Target, a phage tail assembly protein from Oscillatoriales: MNQENFAYTTFPFSLPKGLLDDQGKCHQEGVMRSTTGKDEIILQQDSRCWENPSYGLLVRLSQVIVRVGELTQITPELLEGLFLLDWQYLLNFYNSINPPEAALSLEGE
Starting binder, a 79-residue minibinder: SPDRRRKLREYARRLEEAAATGEMPFRELAAILREAKRLIYEGESPAVQRRFYNLLAYVQRNGLEGIREVAKLIRRITA

Folding the sequences together gives this model.
């Protein structure tokens, strides 16, 4: 029930270090989808991004990562297990799929 | 307060190392940012608070480059 039936284009990635789950298992392979206008509206309306910096830093990724290895419930809390090198890799991957405006990078797209 | 400024300078140092190496676990970065936010909102002007907020938005898209900018802000306000 928790997996949505999306007919999306997904883009495969491989994490440099790997995401550790709560059982200590390391997952390196995953897939990401493109962001949508709905994703951005939800993010902009979510006051928790201001109140909790870790939530805001990870929420964009949690919206678009479809799975990492066998993990399909991708929450900001799960992504707190990333090493910063993997976090940076995923941000670069996100930006390659969802290019920001070059002159407007500080405006949150 | 001297304690607040000392803690902020310590956090700036840790953020600088994190940005330079990439080896920190994200949960540690999150804890540093949470504490830095608390200290900034307790003792800094609304203008500094807004700059910090805007830098967190910048970090969301730019990663460690944004973390370097957060450290610079903290260094500036604790100089």
């Amino acid at each position: 029930m928790n997996q949505e039936n999306f007919a999306y284009t997904t883009f495969p990635f491989s994490l440099p270090k790997g995401l550790l789950d709560d059982q200590g298992k390391c997952h390196q392979e995953g897939v990401m989808r493109s962001t949508t206008g709905k994703d951005e509206i939800i993010l902009q309306q979510d006051s928790r991004c201001w109140e909790n910096p870790s939530y805001g830093l990870l929420v964009r990724l949690s919206q678009v990562i479809v799975r990492v290895g066998e993990l399909t419930q991708i929450t900001p809390e799960l992504l707190e297990g990333l090493f910063l090198l993997d976090w940076q890799y995923l941000l670069n991957f996100y930006n390659s799929i969802n290019p920001p405006e070059a002159a407007l990078s500080l405006e949150g797209e | 307060s001297p304690d607040r400024r000392r803690k902020l300078r310590e956090y700036a140092r840790r953020l600088e190392e994190a940005a330079a190496t990439g080896e920190m676990p994200f949960r540690e970065l999150a804890a540093i940012l949470r504490e830095a936010k608390r200290l900034i909102y307790e003792g800094e002007s609304p203008a500094v608070q807004r700059r910090f907020y805007n830098l967190l938005a910048y970090v969301q898209r730019n990663g460690l480059e944004g973390i370097r900018e957060v450290a610079k802000l903290i260094r500036r306000i604790t100089a």

The binder is a small bundle of helices, and it sits on a patch of the target built largely from helices. The middle of that patch is greasy: L57, L58, L84 and W87 of the target, with W50 and P53 to one side. Polar groups surround it, including E80, Q88, N95 and R60. In the starting model, binder helix 2 laid F26 and L29 over the greasy center, helix 3 ran alongside with Y53, V59, Q60 and R61, and helix 4 added L64 and I67 near W87.

Everything below, structures and outcomes alike, was computed, and nothing was measured in a lab. Each candidate was compared with the incumbent, the best design at that point.

### L33P

The first candidate changed L33, in the middle of binder helix 2, to proline. The leucine only grazed the target's P53 and L57. The candidate ranked worse, so the starting design stayed the incumbent. P33 had no lasting contact with the target, and nearby contacts to S54, W50 and G56 disappeared. Proline fits poorly inside a helix, which probably disturbed the residues around it.

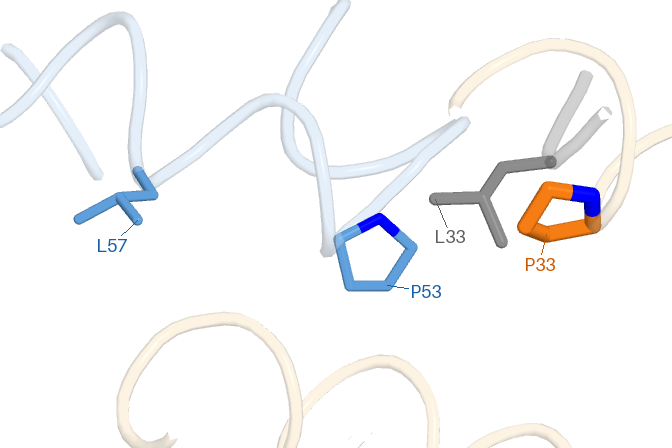
L33P on the binder, with the old side chain in gray, the new one in orange and target residues P53 and L57 in blue. Throughout, dashed lines are the polar contacts of just the one model drawn; some don't hold up in repeat predictions, and the text doesn't count them.

### G63N

G63 sits in the loop between binder helices 3 and 4, where it lightly brushed W87, Q88 and L91 of the target. This mutation gave it an asparagine side chain. Computed binding went down, and the incumbent was kept. N63 did gain contact with Q88, including a hydrogen bond from its own backbone, but binder residues F26, A30 and Y53 each lost a contact. Perhaps the tight loop had little room for anything larger than glycine.

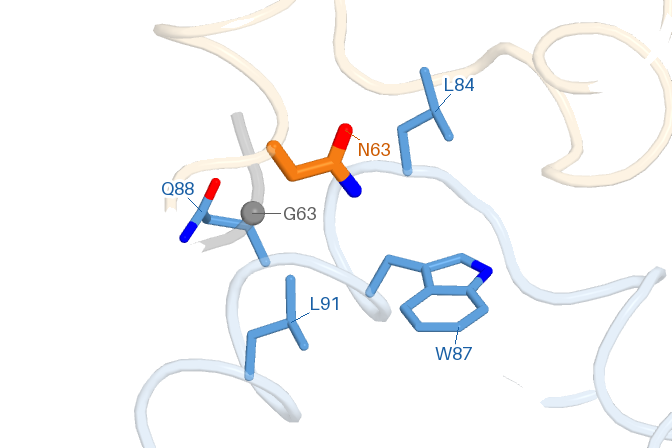
G63N in the binder loop, near target residues L84, W87, Q88 and L91.

### Q60H

On helix 3, Q60 lay against G56 and L57 of the target, and its side chain hydrogen-bonded to the backbone of G56 and to R60. The candidate replaced it with histidine. It ranked better and became the new incumbent. H60 kept only the contact with L57, while G22 and L64 of the binder each gained one elsewhere. The listed contacts don't clearly explain the gain, since the residue itself lost hydrogen bonds.

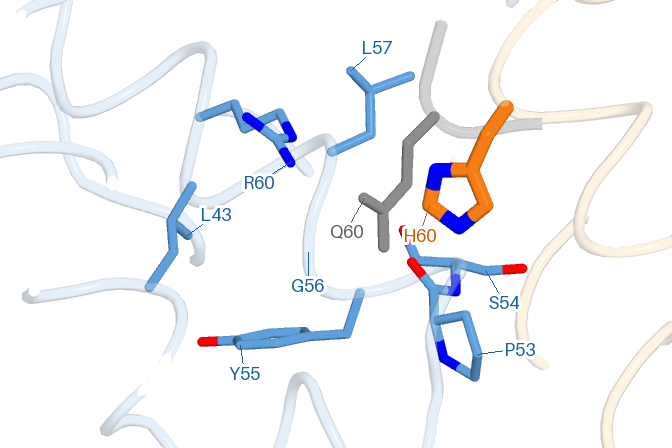
Q60H on helix 3, with target residues L43, P53, S54, Y55, G56, L57 and R60.

### R27N

R27, near the start of helix 2, faced the target's E80. It packed against that residue, formed a salt bridge with it, and shared a backbone-to-backbone hydrogen bond. With asparagine in its place, the design was predicted to bind more weakly, and the Q60H design remained the incumbent. Only the backbone bond survived. Asparagine is shorter and uncharged, so it likely could neither cover E80 nor answer its charge.

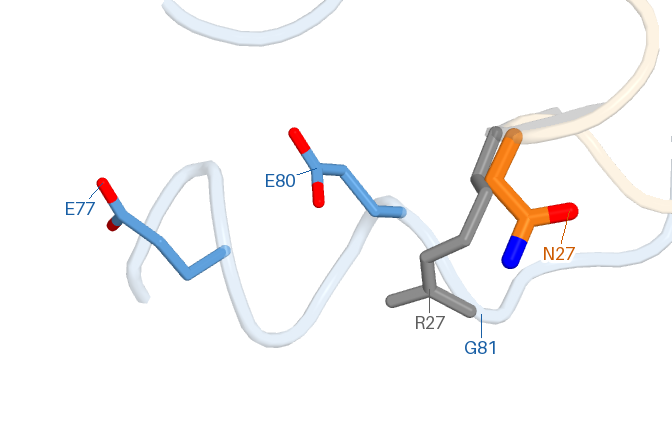
R27N on helix 2, facing target residues E77, E80 and G81.

### L64M

L64, on helix 4, rested on L84 and Q88 of the target, and its backbone hydrogen-bonded to Q88. Methionine took its place in this candidate. The ranking was about the same, so the incumbent did not change. M64 kept every one of those contacts, as might be expected when one greasy side chain replaces another of similar size.

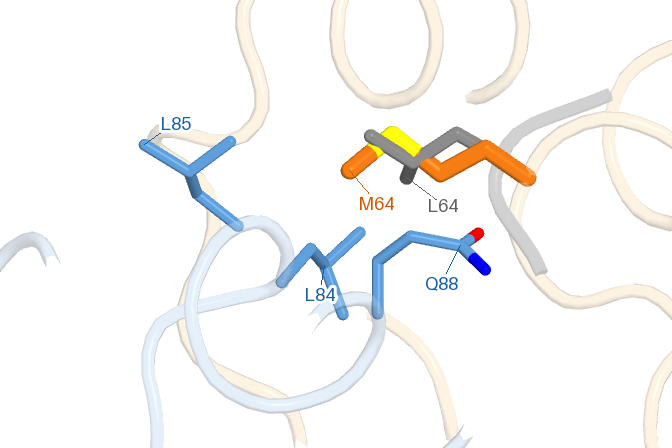
L64M on helix 4, with target residues L84, L85 and Q88.

### F26Y/R51F

Two mutations came together here. F26, on helix 2, was buried against L58, E80, L84 and W87 of the target; R51, on helix 3, only skimmed L106. The pair was predicted to be harmless but no improvement, and the incumbent stood. Y26 held the same packing, and its side chain added a hydrogen bond to the backbone of S54. F51 found no lasting partner. The extra hydroxyl seems to have been accommodated, though the pairing could hide small opposing effects.

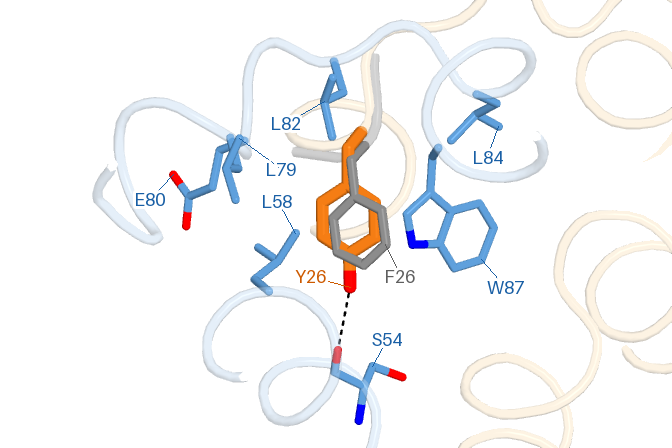
F26Y on helix 2, with target residues S54, L58, L79, E80, L82, L84 and W87.

### R27F

This candidate returned to R27 and its contacts with E80, this time bringing in phenylalanine. Computed binding was essentially unchanged, and the incumbent was retained. F27 lost the salt bridge but still packed against E80 and kept the backbone hydrogen bond. Compared with asparagine, the larger side chain may make up for the missing charge by covering more of the surface.

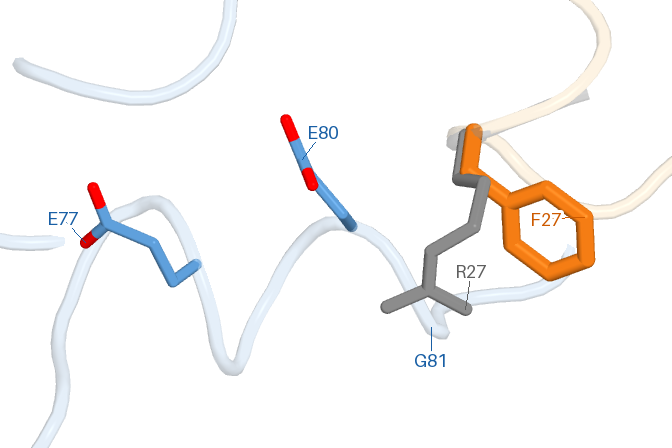
R27F on helix 2, with target residues E77, E80 and G81.

### A18W/G22V

A18, on helix 1, grazed L84 of the target, while G22, in the following loop, made backbone hydrogen bonds with L84 and L85. They became tryptophan and valine. The double mutant ranked far worse, and the incumbent remained. W18 packed against L84 and V22 against L85, but one of G22's backbone bonds was lost, along with M24's contact with L84 and F26's with E80. Added bulk probably pushed this region out of place; which mutation did more harm can't be told.

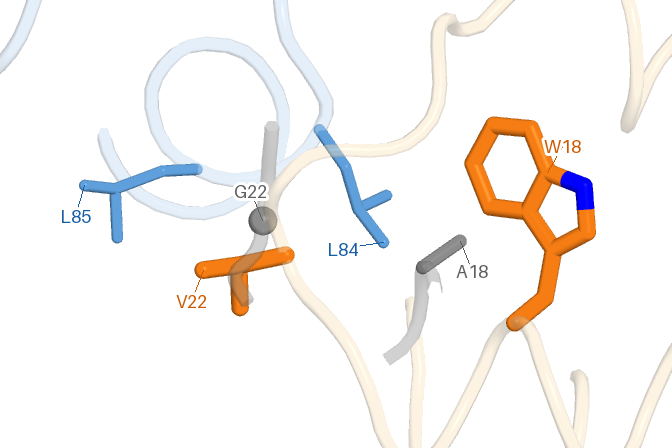
A18W and G22V, with target residues L84 and L85.

### Y58M

Y58, on helix 3, packed against L106 in a loop of the target. The candidate put methionine there. It ranked about the same, leaving the incumbent in place. M58 made no lasting contact, and the R27 to E80 salt bridge also dropped out of the model. The contact with L106 therefore appears to contribute little by itself.

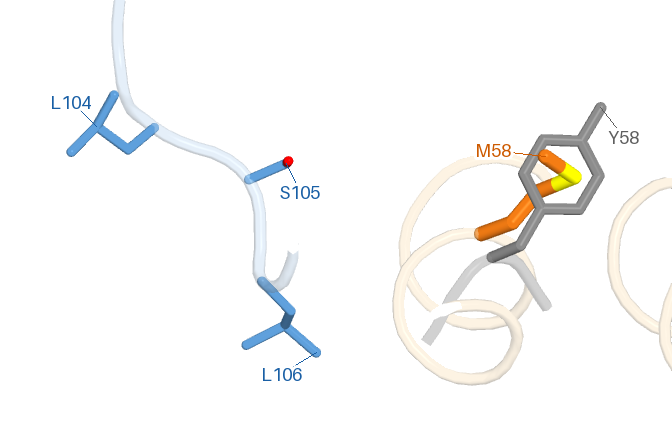
Y58M on helix 3, with target residues L104, S105 and L106.

### R51I

R51 was tested alone this time, with isoleucine replacing the arginine that skimmed L106. The change was predicted to be neutral, and the incumbent was unchanged. I51 touched nothing on the target for long, which suggests a position at the margin of the interface.

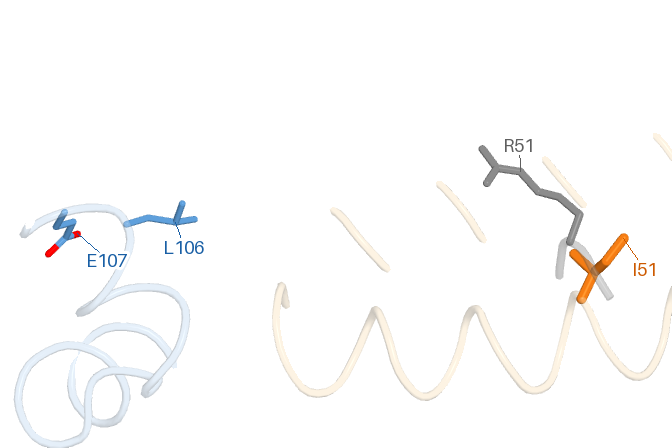
R51I on helix 3, with target residues L106 and E107.

### R27K/L56V

Lysine replaced R27, the partner of E80, and valine replaced L56, a helix 3 residue with no steady target contact in the incumbent. The candidate ranked worse and was not carried forward. K27 still lay against E80 and kept the backbone bond, but the model showed no salt bridge, even though lysine is also positively charged. V56 made no steady contact either. The pair leaves open which mutation was responsible.

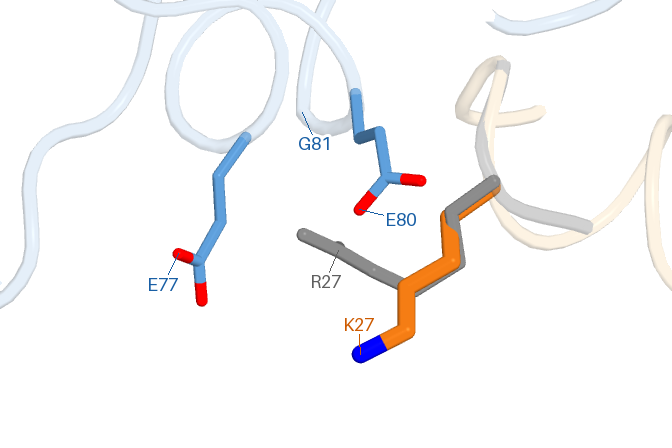
R27K on helix 2, with target residues E77, E80 and G81.

### R27H/Y58W

Histidine now took R27's place opposite E80, and tryptophan replaced Y58, which rested on L106. The pair was predicted to bind more weakly, so the incumbent held. H27 kept its packing and backbone bond but not the salt bridge, and W58 lost its hold on L106. Those same losses had been tolerated in R27F and Y58M, so the contacts alone don't account for the drop.

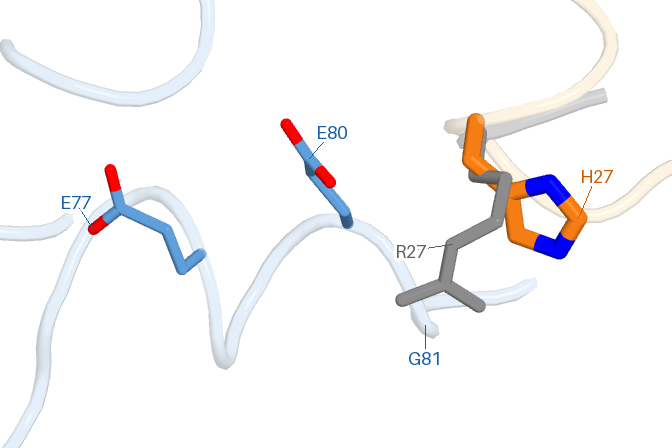
R27H on helix 2, with target residues E77, E80 and G81.

### L56A

L56 was trimmed to alanine, this time with no second mutation. The leucine had no steady contact with the target. Computed binding went down all the same, and the incumbent stayed. A56 even gained a contact with P53, so the interface doesn't explain the result. One possibility is that leucine's greater bulk helps support the binder itself.

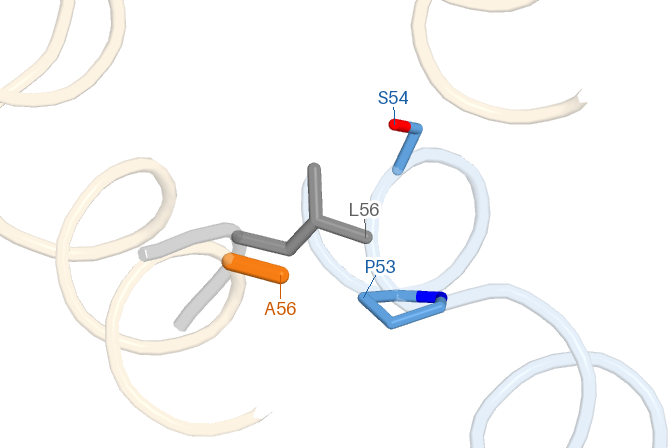
L56A on helix 3, with target residues P53 and S54.

### L64K

The next mutation gave L64, which sat on L84 and Q88, a lysine side chain. The candidate ranked far worse, and the incumbent was kept. K64 still reached Q88, and its backbone bond there survived, but the contact with L84 was gone. A charged side chain is a poor match for a greasy leucine, which likely accounts for much of the loss.

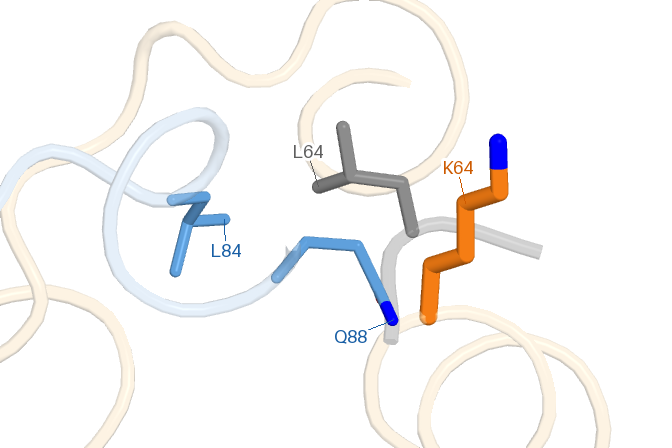
L64K on helix 4, with target residues L84 and Q88.

### N62F/L64F

Two phenylalanines arrived together. N62, at the end of helix 3, had grazed Q88, L91 and L104; L64 rested on L84 and Q88. The pair was predicted to bind more tightly, and both mutations were carried forward in a new incumbent. F62 packed against P100 and its backbone hydrogen-bonded to Q88, while F64 kept its old contacts and added W87. K37, Y41 and F52 also gained contact with W50, although G22 and E23 lost theirs. Larger aromatic surface probably suits this greasy area, but the two contributions can't be separated.

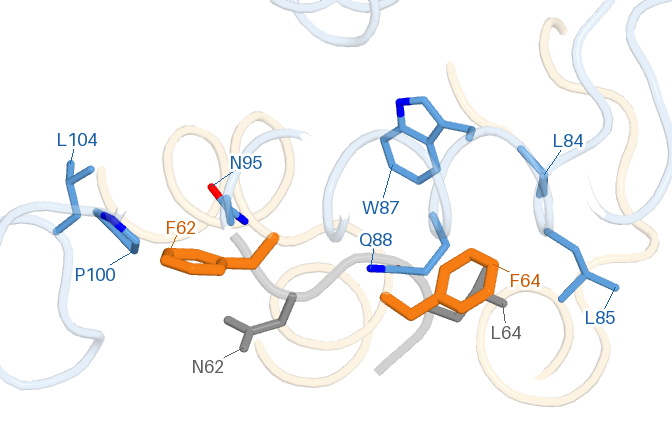
N62F and L64F, with target residues L84, L85, W87, Q88, N95, P100 and L104.

### Y58I/R61L

Y58 again lay on L106. R61, also on helix 3, packed against R60, Y94, N95 and P100, with hydrogen bonds to N95 and the backbone of N98, despite sitting near the like charge of R60. They became isoleucine and leucine. The candidate ranked worse, and the incumbent remained. I58 had no lasting contact, L61 only brushed L91 and N95, and the whole binder shifted in the model. Leucine can't replace arginine's side-chain hydrogen bonds, a likely part of the cost.

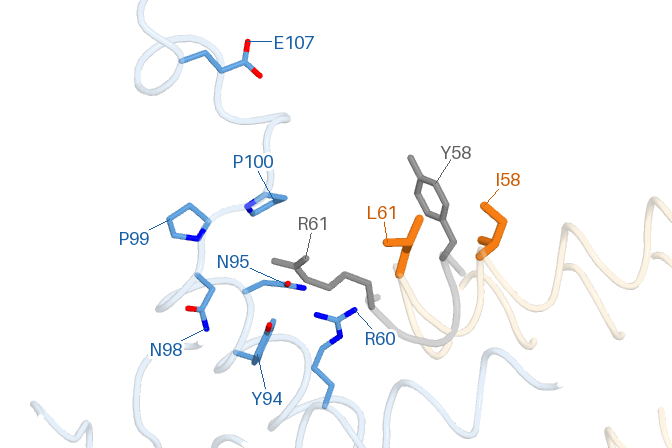
Y58I and R61L, with target residues R60, Y94, N95, N98, P99, P100 and E107.

### K37Q/R51V

K37, on helix 2, packed against W50 and its side chain hydrogen-bonded to that residue's backbone. R51 had no steady contact. Glutamine and valine replaced them. The ranking barely moved, and the incumbent was kept. Q37 preserved the hydrogen bond but not the packing, and V51 touched nothing for long. Since glutamine is also polar, it could plausibly keep the more useful half of K37's role.

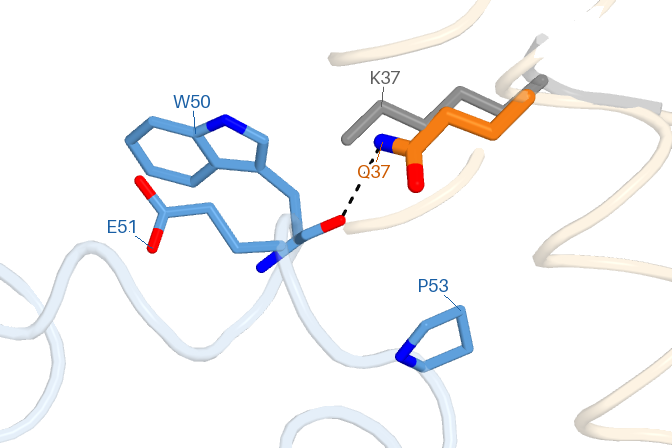
K37Q on helix 2, with target residues W50, E51 and P53.

### The best design

The best design overall carried Q60H, N62F and L64F, and it ranked far better than the start.

Final binder: SPDRRRKLREYARRLEEAAATGEMPFRELAAILREAKRLIYEGESPAVQRRFYNLLAYVHRFGFEGIREVAKLIRRITA

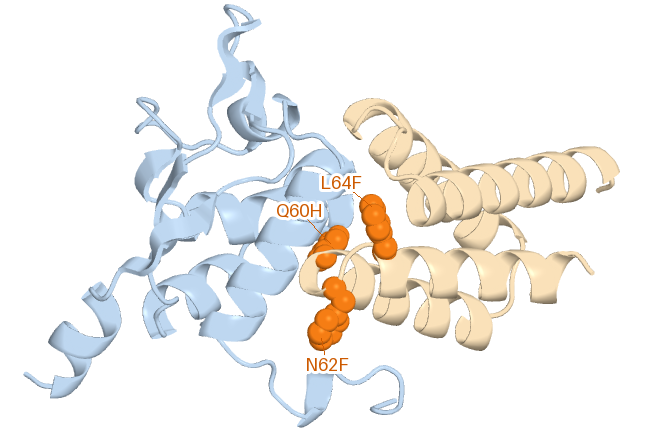
The whole final complex, with the target in pale blue, the binder in pale orange and the side chains that differ from the start as orange spheres.

### What this target wants from a binder

The predictions favor a greasy, partly aromatic face over L57, L58, L84 and W87. Binder position 64 is the clearest case: leucine and methionine were equivalent, lysine was strongly disfavored, and phenylalanine appeared in the better design, though only alongside F62. At position 26, a large aromatic residue fits the same surface.

Around that center, polar contacts matter in places. Position 27 should cover E80. Arginine and phenylalanine did so about equally well, while asparagine fell short; lysine and histidine were tested only within weaker pairs. R61 is worth keeping for its bonds near N95, though its replacement was tried only together with Y58I. Histidine at 60 is favored for reasons the contacts leave unclear.

Some positions are forgiving. Position 51 tolerated every change tried, and Y58 could become methionine without a predicted cost. Others are not: the predictions favor avoiding proline at 33, a side chain on G63, and a smaller residue at 56. Bulk at 18 and 22 together also looks harmful.